User: Immunity protein 10, a bacterial protein, has a surface where aromatic and aliphatic side chains lie among charged ones. How can a nanobody cover the greasy parts while satisfying the polar groups beside them?

The target is: MEIISINTYYKIEDDILTIAFADSDKPNPDNYLILQREVDDLEYYYYEINSQQYSGIGGFKRVEIYSNKLVIYFQEKQKIYQNSIENLIITYKPDKRLNEFIEYIFGESDCEVVVY

The starting nanobody is: QWQLVESGGGLVQAGGSLRLSCTASGFTSSIFGMGWYRQTAGNEREWVAFIFVNGTITYADSVKGRFTISRDNAKNTVYLQMNSLKPEDTAVYYCAAKTWLLITELHWGQGTPVTVSS

Predicted starting complex, target first:
Amino acid sequence: MEIISINTYYKIEDDILTIAFADSDKPNPDNYLILQREVDDLEYYYYEINSQQYSGIGGFKRVEIYSNKLVIYFQEKQKIYQNSIENLIITYKPDKRLNEFIEYIFGESDCEVVVY
Amino acid sequence: QWQLVESGGGLVQAGGSLRLSCTASGFTSSIFGMGWYRQTAGNEREWVAFIFVNGTITYADSVKGRFTISRDNAKNTVYLQMNSLKPEDTAVYYCAAKTWLLITELHWGQGTPVTVSS
């Protein structure tokens, strides 16, 4: 599954880092990824793909971080609507601070992190 | 507790204008975005206009060129200037807000009725 993010948002507030990728400028985009993590001491990240029912805490096997994309490999296949997905590819406009926050989301977590 | 307080609704003739306002208060998480939805009887609420924290603005196709959303950050207030109103714009207009903590959830105002007569 691939999301081309035309709108990417991120902030730290109340000790929570939030990153949001969206394929449109609609308030409820059809395809999105939300990543959240408490900055203080939790070792797990929250993710949500297109709906709260397609969410979890941890569960990524590996993430590959490029300047312009994030590739996520799941430990278990994800069923999103009628599709079974083994990976998710998020393409976004390069942003150094965004990439630092993506690395922070997955740092010292249960998944393998590879930065290119 | 948080509030979204709407004003500016009413009755107007086709071709007329109205300006809605919505003021946010009491939110413990910063506003990620605010905007307007509308609802006609028997239908779901539909997006009309939305403005995000980074200034990105988006409109439903049915209102582009006629409606303008704007924001006053100092007052936590958004406005919807509705021009060239049509009878099909008749609805209850709801202010909606997203916060950074609940970025996919919408917080709703009470709604303000707008009636456009021919």

Advisor: Burying a polar group strips away its water, so it generally needs a new partner. All structures and binding changes here are computed by a model, not measured. Numbering is sequential along each chain, without an antibody scheme, and every replacement is in the binder. The start, our initial running best, has no reliably predicted position on the target.

User: What does T28R+F52I+I57L do?

Advisor: It ranks lower than the start. CDR1 gains a charge and CDR2 loses an aromatic ring, but neither design is placed reliably enough for contacts to explain the difference.

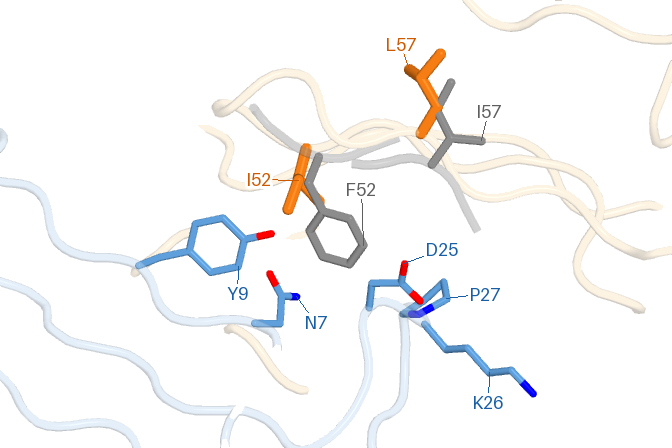
F52I and I57L near target Y9, D25 and P27, with old side chains gray, new ones orange and target residues blue. Each close-up shows one of several predicted models, with close polar atoms joined by dashes; the text counts only contacts that most of the models share.

User: And K98S+W100F+L101R?

Advisor: This is expected to hurt, so the start stays. CDR3 gets a smaller ring and a relocated positive charge, though its contacts remain uncertain.

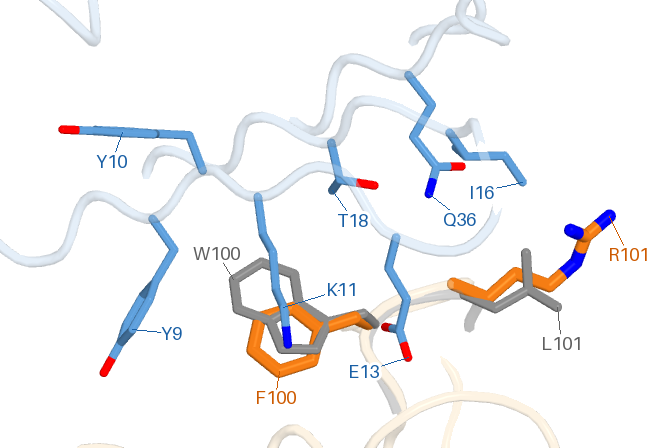
W100F and L101R beside target Y9, K11 and Q36.

User: How about S30G+I103L?

Advisor: The pair is computed to be unfavorable. It removes a CDR1 hydroxyl and shifts a branch point in CDR3; without a dependable placement, the cause is unclear.

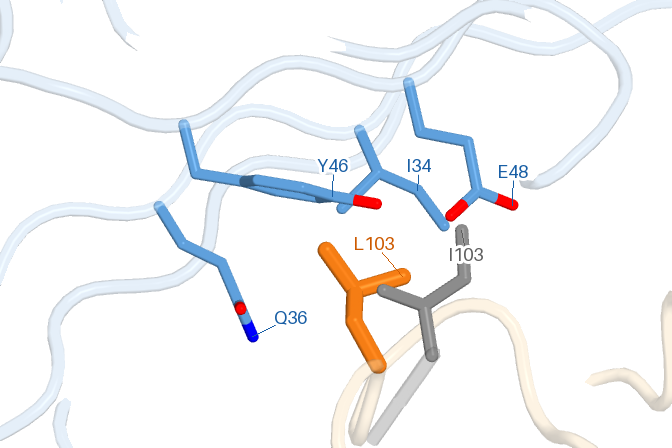
I103L near target I34 and Q36, with the old binder overlaid on the new pose.

User: What happens with F52Y+K98S+T104L?

Advisor: The modelled interface improves greatly, making this the running best. The binder now has a defined placement. Its Y52 rests against target D25 and hydrogen-bonds to the backbone of D25 and K26, plausibly through the added hydroxyl. In CDR3, L104 lies against target Y32 and I34, a hydrophobic patch that may suit leucine better than threonine. Binder S98 makes no consistent contact. None of the replacements can take sole credit.

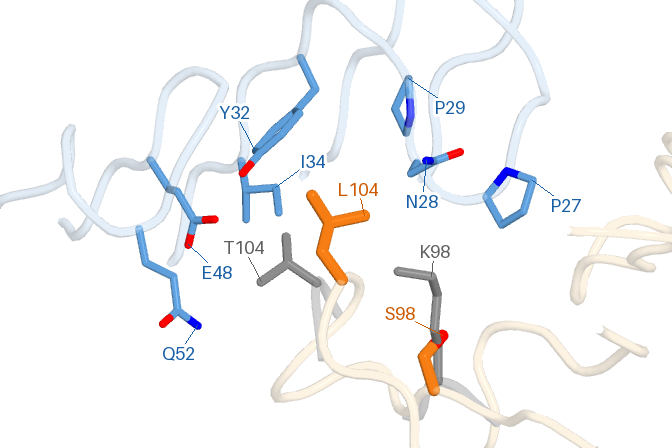
T104L and K98S with target P29, Y32 and I34.

User: From there, what about T56V+T58R?

Advisor: It ranks far lower. Both CDR2 threonines sit against target D25 in the running best, and the variant's placement is uncertain. Arginine might seem a natural partner for aspartate, but its bulk, or the loss of the hydroxyls, may outweigh that attraction.

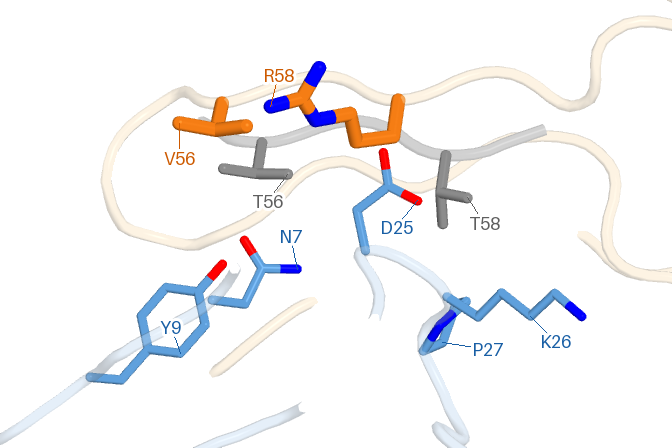
T58R and T56V near target D25, K26 and P27.

User: And G33A+L102S+L104G?

Advisor: These are predicted to diminish binding sharply, and no clear binding mode remains. Binder G33 and L102 have no consistent contacts to lose, whereas glycine at 104 removes the side chain covering target Y32 and I34. That is a likely cause, though loop shape may also change.

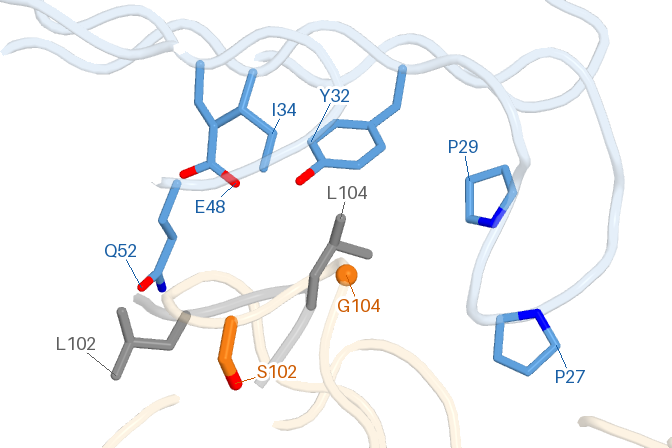
L104G and L102S near target Y32 and I34.

User: What does S29K+S30Q do?

Advisor: The modelled interface deteriorates badly. In the running best, both CDR1 serines hydrogen-bond to target E13, and S30 also bonds to target K11. The variant has no settled placement, suggesting that longer polar side chains cannot reproduce this close-range geometry.

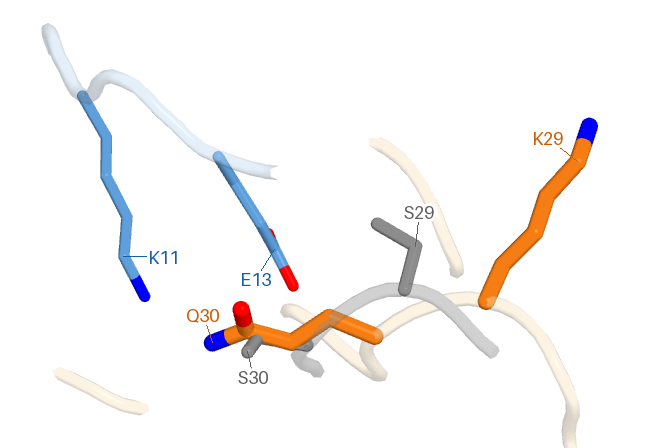
S30Q and S29K beside target K11 and E13.

User: How does S29F+W100I+L104W fare?

Advisor: It is expected to hurt substantially, and its contacts cannot be assigned. Phenylalanine lacks the serine hydroxyl facing target E13. Isoleucine probably cannot match the reach of binder W100 across target Y9, Y10, K11 and T18, while tryptophan at 104 may crowd target Y32.

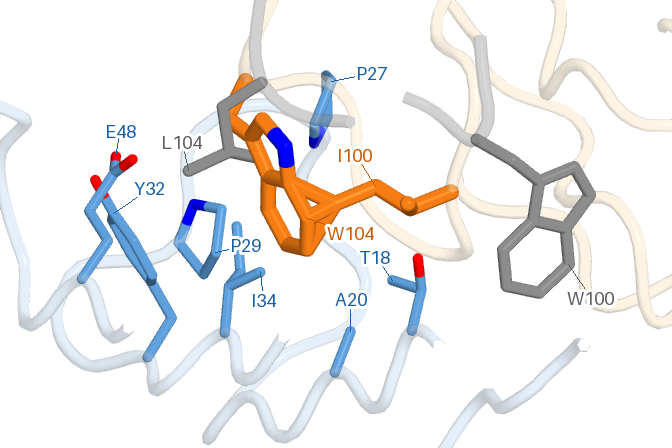
L104W and W100I overlaid on the earlier pose, near target T18, Y32 and I34.

User: And S29N+F50L+E105H?

Advisor: This design ranks far lower, with an uncertain placement. It alters the hydrogen-bond partner of target E13, the CDR2 ring against target P27, and a glutamate that only grazes target Q52. The first two seem likelier to matter, but their effects cannot be separated.

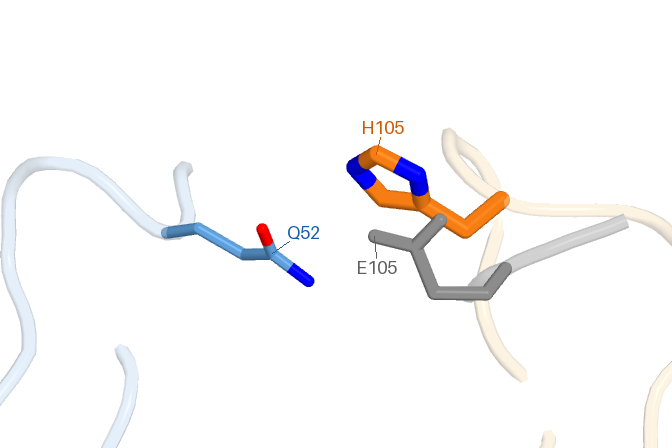
E105H overlaid on the earlier pose, beside target Q52.

User: What about T58S+L102S+L104G?

Advisor: It is computed to be strongly unfavorable. Binder S58 stays against target D25 and adds hydrogen bonds to it, binder I103 gains contact with target I34, and position 102 still has no steady partner. However, G104 only brushes target Y32, I34 and E48. The new bonds apparently cannot offset the lost leucine packing.

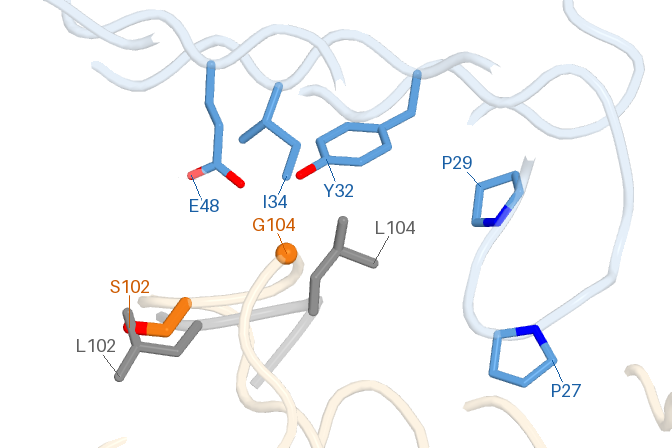
L104G and L102S with target Y32, I34 and E48.

User: And S30R+Y52W+W100Q?

Advisor: Predicted binding diminishes greatly, and the placement becomes unreliable. The replacements remove hydroxyls facing target K11, E13 and the D25 loop, along with the broad ring over the target's Y9 strand. Any of these losses could contribute.

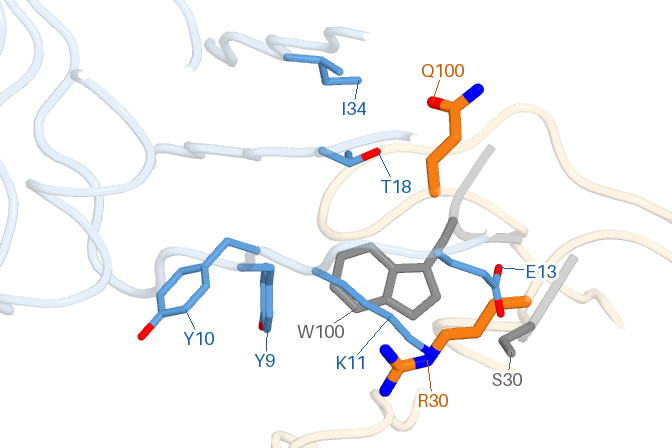
W100Q and S30R overlaid on the earlier pose, near target Y9, K11 and E13.

User: What comes of S29G+Y52L+T58N?

Advisor: The modelled interface deteriorates severely, leaving no trustworthy contacts. Glycine and leucine offer no side-chain hydrogen bonds to target E13 or the D25 and K26 backbone, which may explain it. Asparagine may also fit against target D25 less well than threonine.

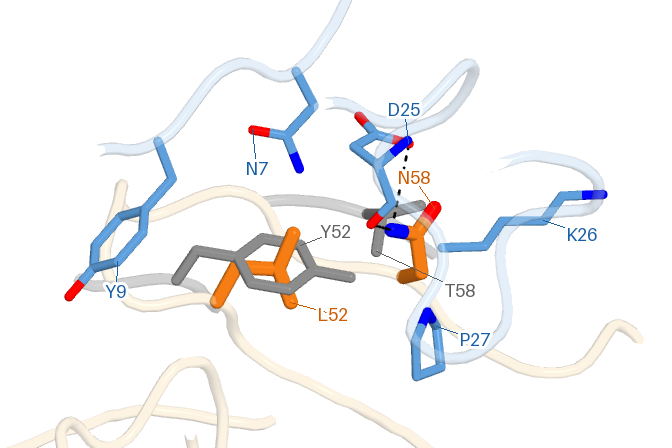
Y52L and T58N near target Y9, D25 and K26.

User: How about F50I+Y52F+N54D?

Advisor: It ranks far lower and cannot be placed with confidence. Phenylalanine at 52 keeps the ring but drops the hydroxyl, consistent with a role for its bonds to the target backbone. Yet the design also removes the ring against target P27 and puts a charge where binder N54 meets target Y9.

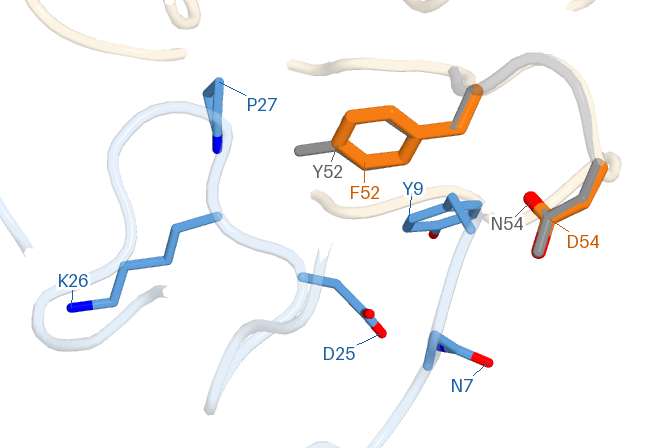
Y52F and N54D overlaid on the earlier pose, near target Y9 and D25.

User: What does V53E+L104R do?

Advisor: It is predicted to boost binding and becomes the running best. Binder V53 has no consistent contact, whereas E53 forms a salt bridge with target K11. R104 keeps leucine's contact with target Y32 and reaches target P29, while binder I103 takes over target I34. Arginine's long hydrocarbon stem and flat tip can both serve in packing, so either replacement may contribute.

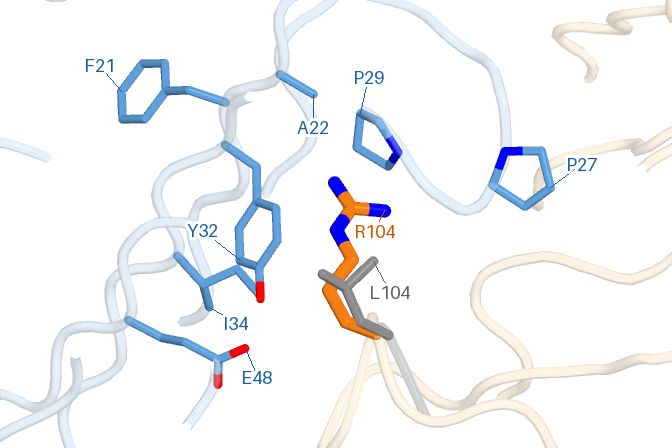
L104R among target P29, Y32 and I34.

User: From that design, what about W100L+I103T+R104E?

Advisor: This is expected to hurt greatly, and the placement is no longer clear. Each replacement shrinks a CDR3 side chain that rests on the target: W100 on its Y9 strand, I103 on its I34, and R104 on its P29 and Y32. Reduced hydrophobic coverage is a plausible cause.

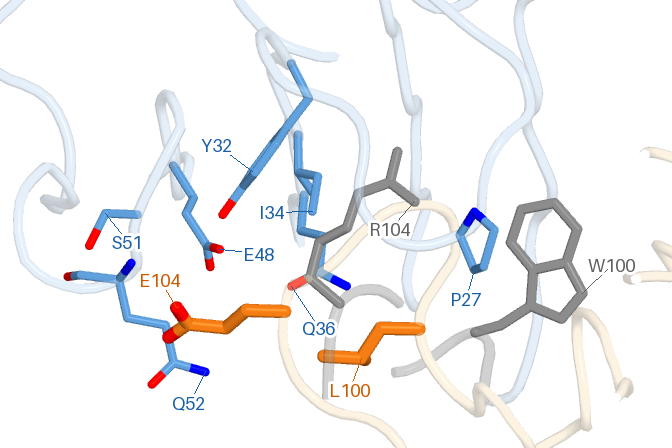
R104E and W100L overlaid on the earlier pose, near target Y32, I34 and Q36.

User: And T28H+F32V+L101V?

Advisor: The combination is computed to be very unfavorable, with no dependable binding mode. In the running best, T28 only skims target D14, F32 lies against target Y9, and L101 hydrogen-bonds through its backbone to target Q36. Valine removes the ring at 32, and its branching might disturb the backbone at 101.

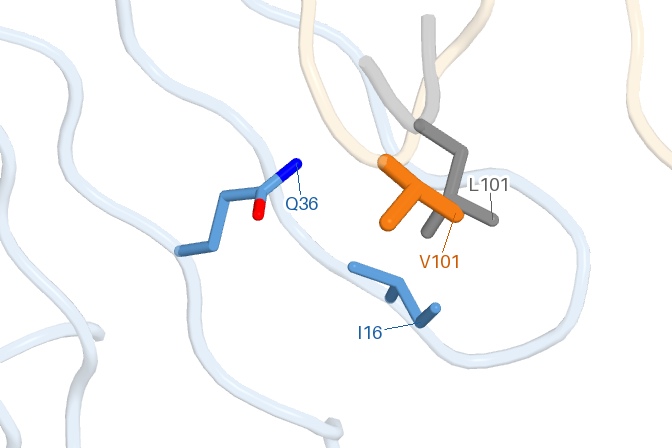
L101V beside target I16 and Q36.

User: What happens with G33A+R104G?

Advisor: It ranks far lower. Binder A33 gains only a glancing contact with target P27, while G104 trades packing against target P29 and Y32 for faint contact with N28 and Y32. Binder E53 now also leans against target K11, but Y52 loses its packing against target D25. The result again suggests that position 104 needs a substantial side chain, although glycine is never tested alone.

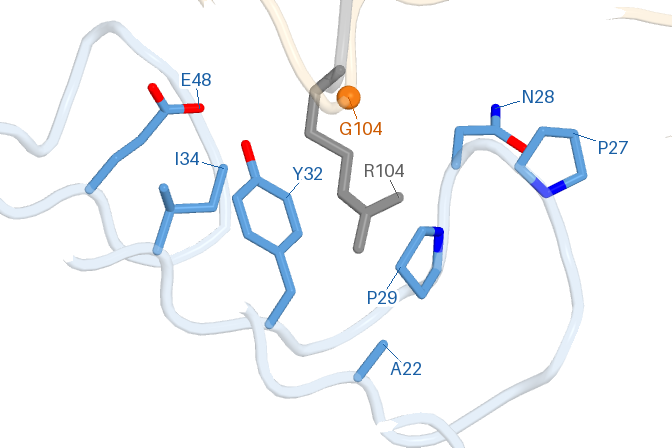
R104G near target N28, P29 and Y32.

User: Which design ranks highest overall?

Advisor: The one carrying F52Y+V53E+K98S+T104R ranks far above the start and has a confidently predicted interface.

Its sequence is: QWQLVESGGGLVQAGGSLRLSCTASGFTSSIFGMGWYRQTAGNEREWVAFIYENGTITYADSVKGRFTISRDNAKNTVYLQMNSLKPEDTAVYYCAASTWLLIRELHWGQGTPVTVSS

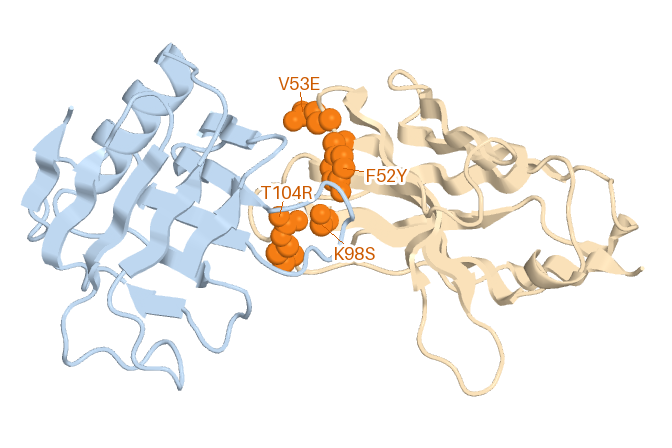
The whole complex, with the target pale blue, the binder pale orange and side chains differing from the start as orange spheres.

User: What does this target want from a binder?

Advisor: The predictions favor broad packing bordered by well-matched polar groups. In CDR3, that means tryptophan at 100 over the target's Y9 strand, backbone at 100 and 101 bonding to target Q36, isoleucine at 103 against target I34, and leucine or arginine at 104 against target Y32. Binder F32 meets target Y9, while F50 and the framework's Y37 and W47 gather around target P27.

The favored polar groups are serines at 29 and 30 for target E13, tyrosine at 52 for the target's D25 backbone, glutamate at 53 for target K11, and a compact residue at 58. The predictions disfavor designs that enlarge those serines, replace Y52 or W100, or cut position 104 down to glycine, though each of these lessons rests on replacements made in combination.